The target was UPF0178 protein HMPREF0983_01470 from Bacillota.

Target sequence: MPDIYIDADGCPVIEETLQAAEAFGFPVILVCDTSHAFAPENASVLMADKGKDSTDFLLLSHVKKGDLVVTQDYGLAALVLSKQGYAISCNGIPYTTDNINRLLTMRHVSSMERKHKMYGSHAKKRTQQDNERFLDGLYALCEQLKSKEL

Starting minibinder sequence: DRVEELLLEIAKYLLEEDLEAARRVARELYNVLRARGGPYQAEVTRRDPEGIATFALYFMPDTGILIRNKRDGAVYRYENGELRVVAEPKRRRQ

Modelled complex:
Amino acid sequence: MPDIYIDADGCPVIEETLQAAEAFGFPVILVCDTSHAFAPENASVLMADKGKDSTDFLLLSHVKKGDLVVTQDYGLAALVLSKQGYAISCNGIPYTTDNINRLLTMRHVSSMERKHKMYGSHAKKRTQQDNERFLDGLYALCEQLKSKEL
Amino acid sequence: DRVEELLLEIAKYLLEEDLEAARRVARELYNVLRARGGPYQAEVTRRDPEGIATFALYFMPDTGILIRNKRDGAVYRYENGELRVVAEPKRRRQ
């Protein structure tokens, strides 16, 4: 039975993930480096000490083969895949080795472009449709995990 | 497609809040999907006075059926002859 880990700091889909996990009967672990007042009854919390134990190290030390990680961090996703886990973006796109390689290349280019176009702290706004796309992707992946016993 | 016809019928009853009727159709849908074997996913669309609602089906051969109303977020689980609400509908602001 896979556990679902959420890279919780800055994650816009914690509640959506909790709903899907409950529907499929998967345990959820929130991993963060700050205190979460949220503390839902359906999830455990793993808290990292800032500066010493990164959330990445803490999460990876617990993730097992077949577990699922929700994260926007391509580097973390790559490490989860190397442990034969699964990873999904907050937009509902499962990470693969192929798409991670493309995303890491594009991240370098986008970082350079942002330095020259900096204005306001407005990242792209997340919409309700983005949350629905995440749920579509997460439900589809969870169905595959539940139907497969690998 | 028989599976889609049954899912459309379940969606109708769910929109009407008739869980018992939805359960009976879900039993037939489960039996059809069991006989086919293997996982299955599908979507259907129904209209009601509030507009268009899309229902997603997730079949897990050893567990049961999940049905999600993508309009209001409600999730229904058919398992062991019972249909239960496992996520309540959300009230939409816009």

However plausible they may seem, all structures and binding effects described here were computed, and none was measured.

The first candidate, F59P/R68K/V75E, was predicted to diminish binding sharply and could not be placed reliably on the target. In the starting design, the initial reference, binder R68 on strand 3 formed a salt bridge with target D136 and lay against L135 and Y139. Binder F59 and V75 only grazed the target. Lysine keeps the charge with a shorter reach, proline can disrupt a strand, and glutamate adds a charge near target Y139, so any of the three could have been responsible.

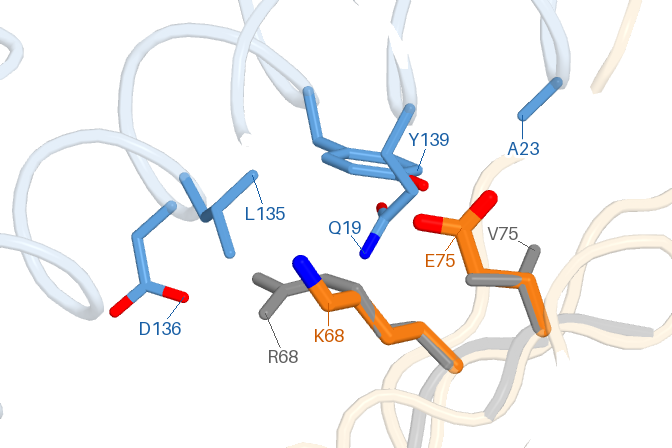
R68K and V75E overlaid on the reference pose near target Q19, A23, L135, D136 and Y139, with old side chains gray, new ones orange and target residues blue. Each close-up shows one of several predicted models, with close polar atoms joined by dashes; some don't hold up in repeat predictions, and the text doesn't count them.

V44A/A56S/Y78F also gave a large predicted loss, with no dependable binding pose. These binder positions, on strands 1, 2 and 4, had no persistent contact with the target, so the contacts did not explain the result.

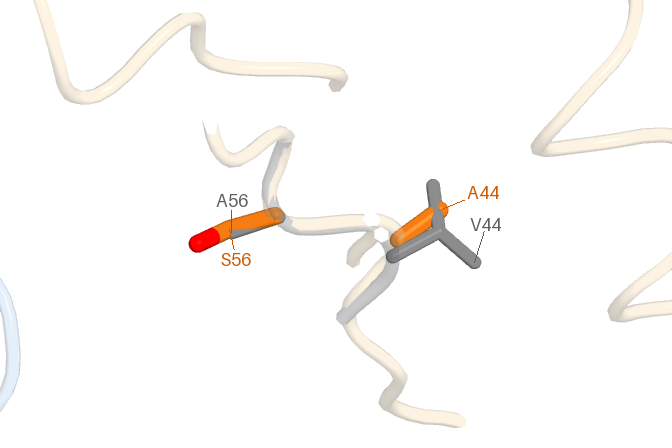
A56S and V44A overlaid on the reference pose, with no target residue close enough to draw.

I65F alone was expected to hurt, though less severely, and left the pose uncertain. Binder I65 on strand 3 did not engage the target, and any effect of the larger ring may have been indirect.

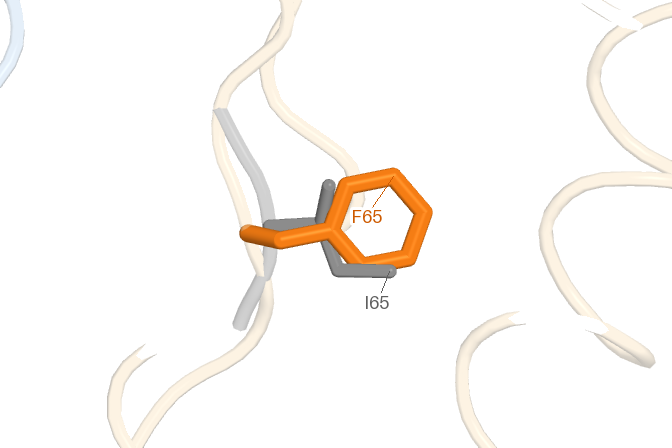
I65F overlaid on the reference pose, with no target residue within drawing range.

For P61Y, the predicted loss was large, and no reliable complex emerged. Binder P61 sat in the loop after strand 2, just brushing target S147. Proline may have held this turn in shape, or the bulky tyrosine may have crowded the end of the target helix.

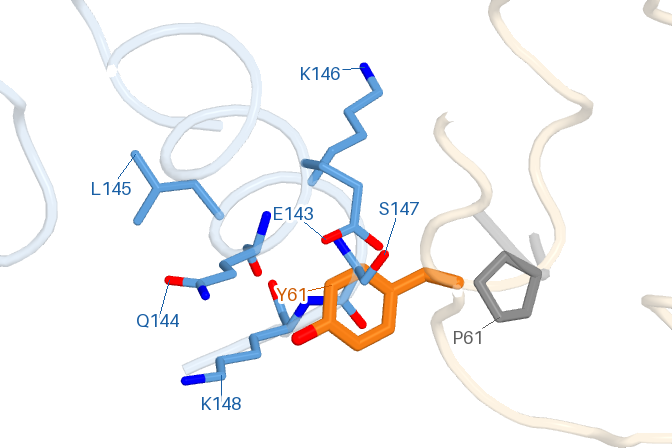
P61Y overlaid on the reference pose beside target residues E143 through K148.

L15D/N31R/V44A was predicted to boost binding. The mutated positions, on binder helix 1, helix 2 and strand 1, had no stable target contact before or after. Elsewhere, binder M60 gained contact with target E143, and binder R77 formed a hydrogen bond to the backbone of target E22. The benefit was presumably indirect and could not be assigned to one mutation. This candidate became the reference.

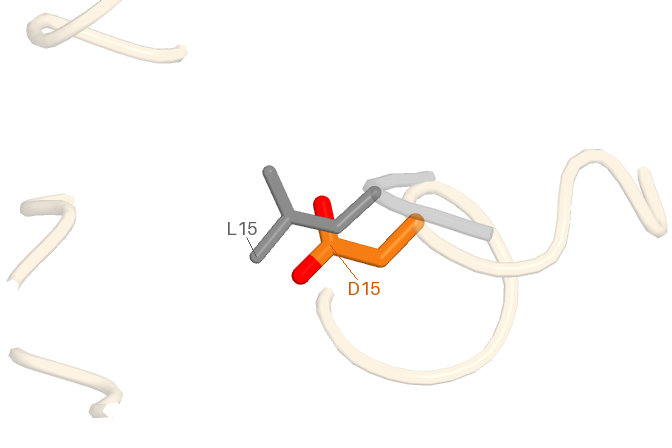
L15D on the binder, with no target residue close enough to draw.

Y78F, added to that reference, was expected to help. Neither ring at this strand 4 position made lasting contact with the target, so the interface did not account for the effect of removing the hydroxyl. Y78F was carried forward. Both it and V44A had now appeared in improved designs, which cast suspicion on A56S in the second candidate, although that mutation was never tested alone.

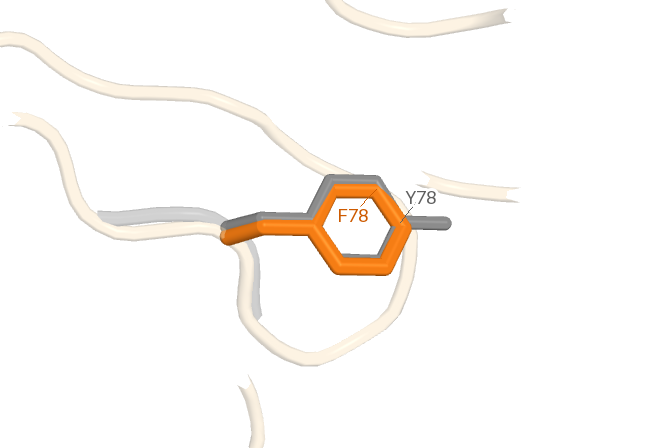
Y78F on the binder, with no target residue within drawing range.

The candidate D15L/M60E/A87V produced a large predicted loss, and the binder shifted on the target. Binder M60 on strand 2 had rested against target F24, E143 and K146, whereas E60 lay against E143, Q144 and S147. Placing one carboxylate beside another was plausibly unfavorable. The restored L15 stayed clear of the target, while V87 on strand 5 reached target E22 and A23.

In the shifted pose, binder T63 gained a hydrogen bond to target E143 and contact with S147, and binder L66 met target Y139. Binder P39 lost target S147, however, and binder Q41 lost both its packing and its hydrogen bond with target A140. The reference was kept.

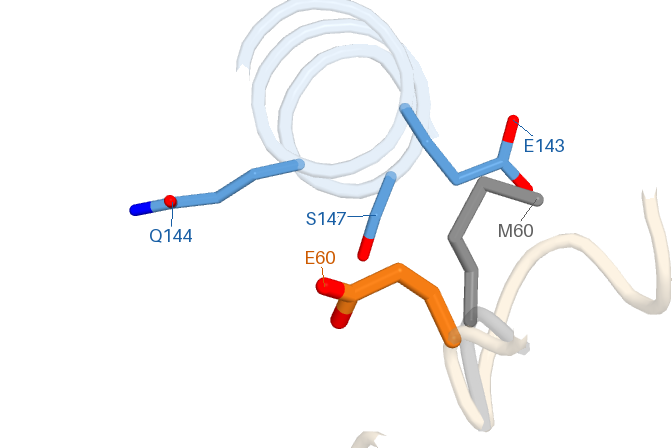
M60E near target E143, Q144 and S147, with the old binder overlaid on the new pose.

Y58F/M60W/D62T was expected to hurt badly and yielded no trustworthy pose. In the reference, binder Y58 on strand 2 lay against target Y139 and E143, while loop residue D62 had no regular partner. Phenylalanine kept the ring at 58 but lacked its hydroxyl, and tryptophan may have been too large for the space M60 occupied near target F24. These effects could not be separated.

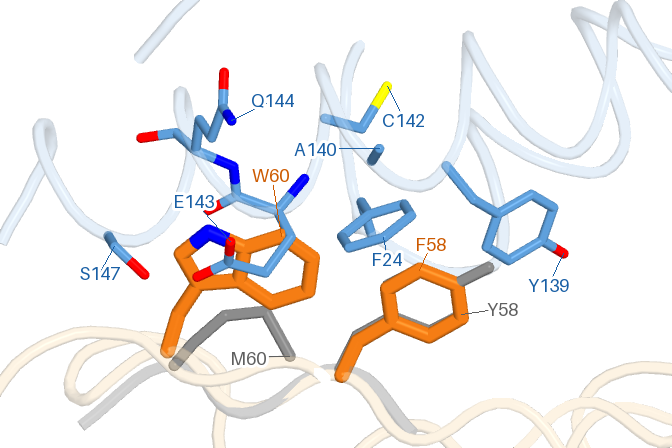
M60W and Y58F overlaid on the reference pose near target F24, Y139, A140, E143 and S147.

On its own, R68I was predicted to diminish binding greatly, and the binder no longer had a well-defined placement. In the current reference, R68 formed salt bridges with target E132 and D136 while lying along Y139. Isoleucine offers a nonpolar surface but no charge, which suggested that this acidic patch needed a long, positive partner.

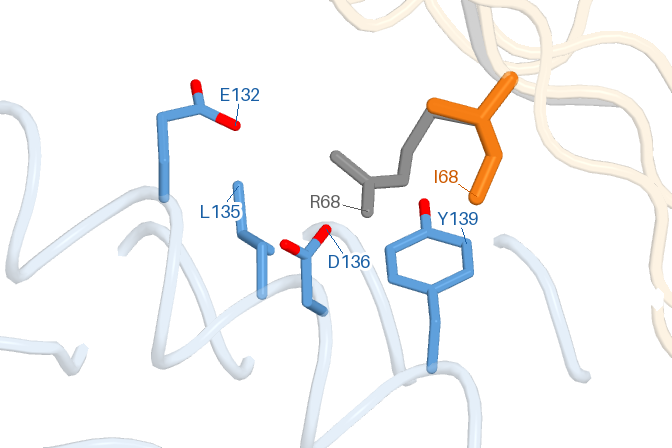
R68I overlaid on the reference pose facing target E132, L135, D136 and Y139.

A large predicted loss also followed F59L/L66F/R68M, again without a reliable pose. Methionine retained much of arginine's length but could not form its salt bridges. Binder L66 on strand 3 had fitted against target A23 and F24, where a rigid ring might be harder to accommodate, and F59 had only skimmed target E143 and S147. Loss of the charge at 68 was a likely contributor, but it was not isolated here.

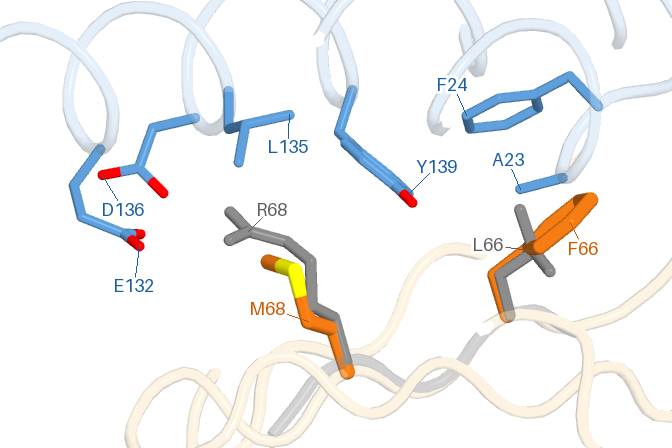
R68M and L66F overlaid on the reference pose near target A23, F24, E132, D136 and Y139.

T63V/L66I/R68I was likewise expected to hurt severely, with the complex left unresolved. Valine removed the hydroxyl of binder T63, which touched target K146, and isoleucine reshaped the side chain facing target A23 and F24. Because R68I had produced a large predicted loss alone, little could be learned about the other two mutations.

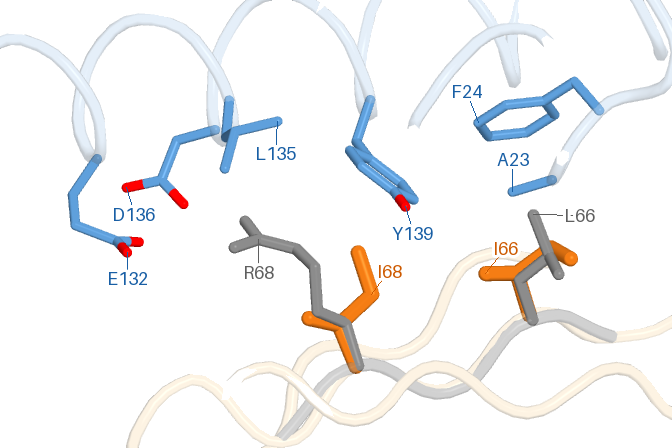
R68I and L66I overlaid on the reference pose near target A23, F24, E132, D136 and Y139.

The single mutation T63I brought a large predicted loss and no credible pose. Binder T63 sat at the start of strand 3, against target K146. Isoleucine keeps threonine's branching but is larger and entirely nonpolar, so the position may need a small side chain, a hydroxyl, or both.

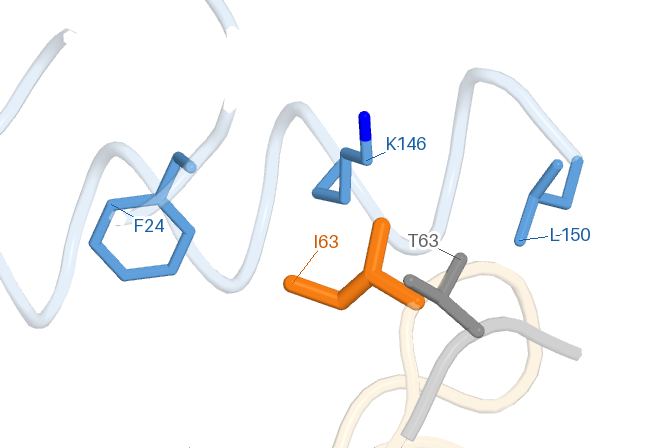
T63I overlaid on the reference pose beside target F24, K146 and L150.

R68N was predicted to diminish binding steeply, and its placement was unreliable. Asparagine can form hydrogen bonds, but it is short and neutral, and it probably could neither replace the salt bridges to target E132 and D136 nor cover Y139. Polarity alone appeared insufficient at binder position 68.

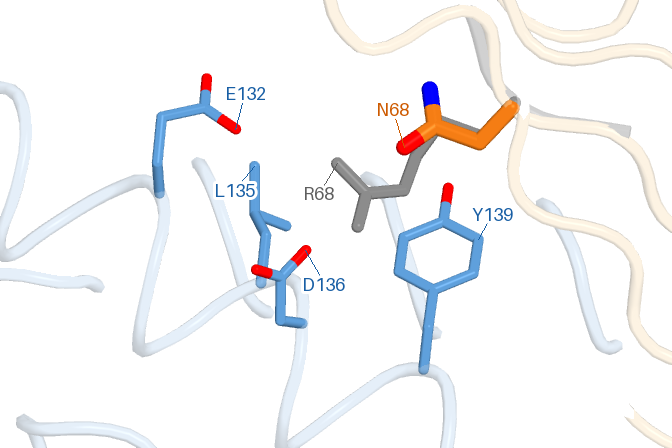
R68N overlaid on the reference pose facing target E132, L135, D136 and Y139.

With A44V/M60E/V75A, the predicted loss was again large, and no dependable pose was found. A44V restored the original residue at a position without target contact, and V75A trimmed a strand 4 side chain that had lightly met target Q19, A23 and Y139. M60E once more put an acid where methionine had touched target F24 and E143. Its presence in two poor candidates was consistent with charge repulsion, though both carried other mutations.

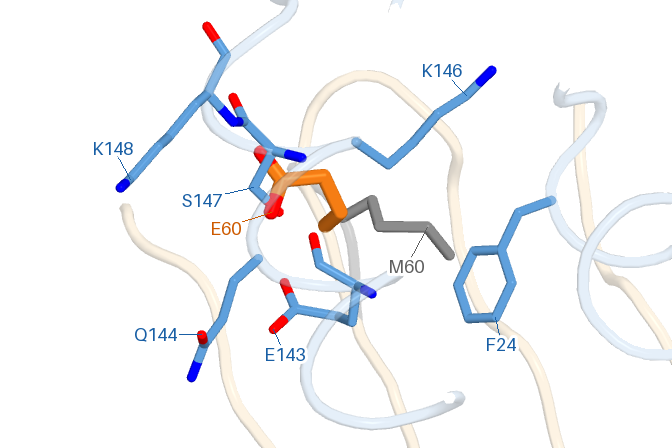
M60E overlaid on the reference pose near target F24, E143, Q144, K146 and S147.

P39R/Q41I/Y58R was expected to hurt considerably and gave no convincing complex. Binder loop residue P39 had rested on target S147. Binder Q41 on strand 1 had formed hydrogen bonds to target E143 and the backbone of A140, which an isoleucine side chain cannot make. Y58R also removed the ring lying against target Y139, so several contacts were put at risk together.

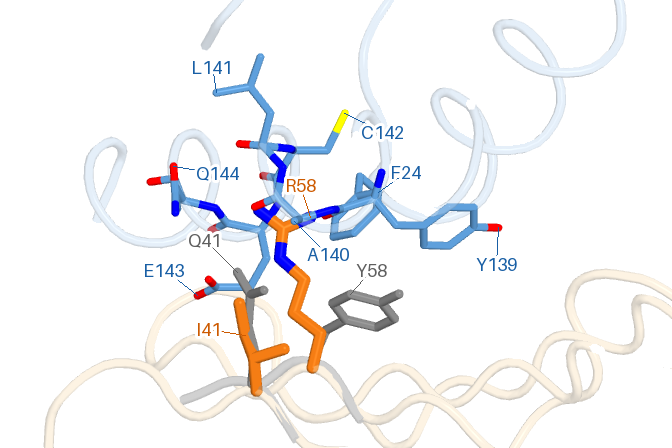
Y58R and Q41I overlaid on the reference pose near target F24, Y139, A140, E143 and Q144.

Y58L by itself led to a large predicted loss, with the binder's position undetermined. Leucine is hydrophobic but lacks the flat ring and hydroxyl of tyrosine. Nonpolar character alone apparently could not reproduce the fit against target Y139 and E143.

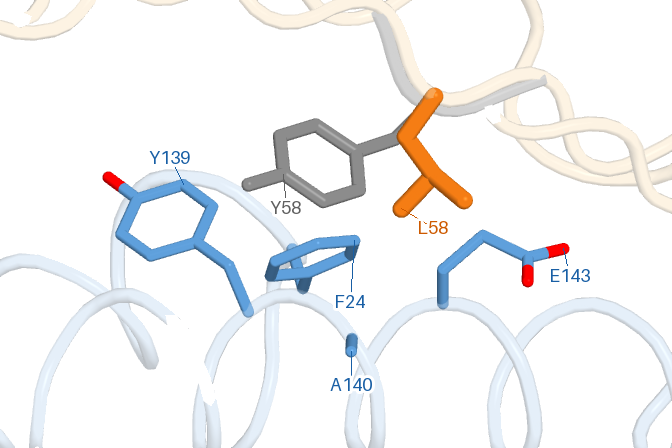
Y58L overlaid on the reference pose beside target F24, Y139, A140 and E143.

Y58V, too, was predicted to diminish binding strongly and had no reliable pose. Valine suits a strand but is shorter still, and probably could not span the gap to target Y139 and E143. This pointed to a need for tyrosine's reach or chemistry at binder position 58.

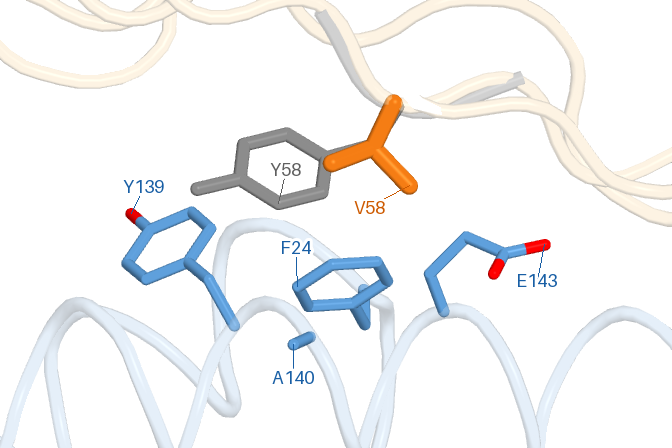
Y58V overlaid on the reference pose beside target F24, Y139, A140 and E143.

The candidate M60A/I65F/A87R gave a predicted gain and became the reference. The binder shifted, with A60 lying against target E143 and Q144 in place of methionine's contacts with F24, E143 and K146. Binder F65 now grazed target E143, and R87 reached target Q19, where the earlier residues had made no lasting contact. Binder Y58 gained packing and a hydrogen bond with target D136, binder P39 moved from target S147 to Q144, and binder Q41 lost its hydrogen bonds to target A140 and E143.

The small alanine may have let the sheet settle differently against the helix, but no mutation could be credited individually. I65F had been a predicted loss alone in the starting design, so it either depended on context or was outweighed here.

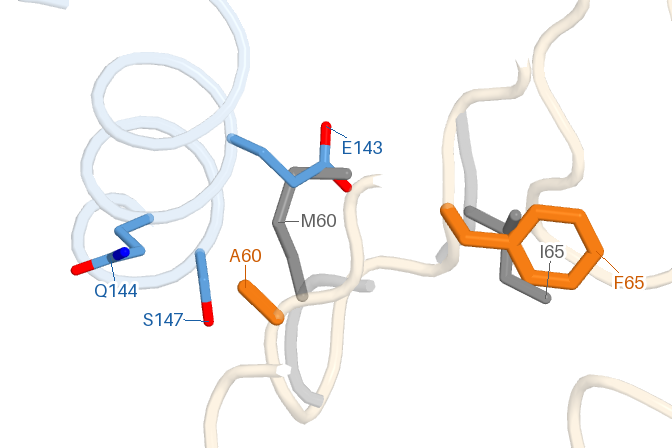
M60A and I65F near target E143, Q144 and S147, with the old binder overlaid on the new pose.

This candidate was the best overall, with a large predicted gain over the start and a confidently modelled interface. It carried L15D/N31R/V44A/M60A/I65F/Y78F/A87R.

Final sequence: DRVEELLLEIAKYLDEEDLEAARRVARELYRVLRARGGPYQAEATRRDPEGIATFALYFAPDTGFLIRNKRDGAVYRFENGELRVVREPKRRRQ

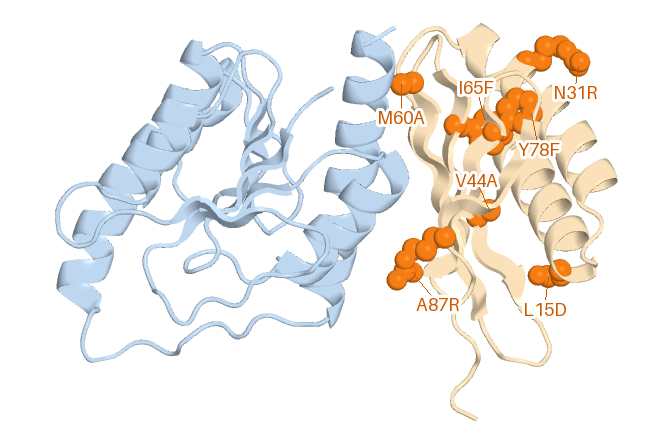
The final complex, with the target pale blue, the binder pale orange and side chains that differ from the start as orange spheres.

Overall, the predictions favored a binder sheet laid along the target helix running from E132 to S147. The clearest preferences were for arginine at binder position 68, pairing with target E132 and D136 and covering L135 and Y139, and tyrosine at 58, lying against target Y139 and A140 and hydrogen bonding to D136. Binder K70 added salt bridges to the same acidic patch, while R77 and E79 paired with target E143 and K146, respectively, although these three were never varied. Binder L66 and V75 supplied moderately sized nonpolar side chains against target Y139, with L66 also meeting F24, and binder R87 extended the interface to target Q19.

Toward the end of the helix, the predictions favored compact binder residues: A60 against target E143 and Q144, P61 with a backbone hydrogen bond to S147, and T63 against K146, S147 and L150. They disfavored short, neutral residues at 68, aliphatic residues at 58, tyrosine at 61 and isoleucine at 63. Glutamate and tryptophan at 60 also looked unfavorable, though they were tested only alongside other mutations.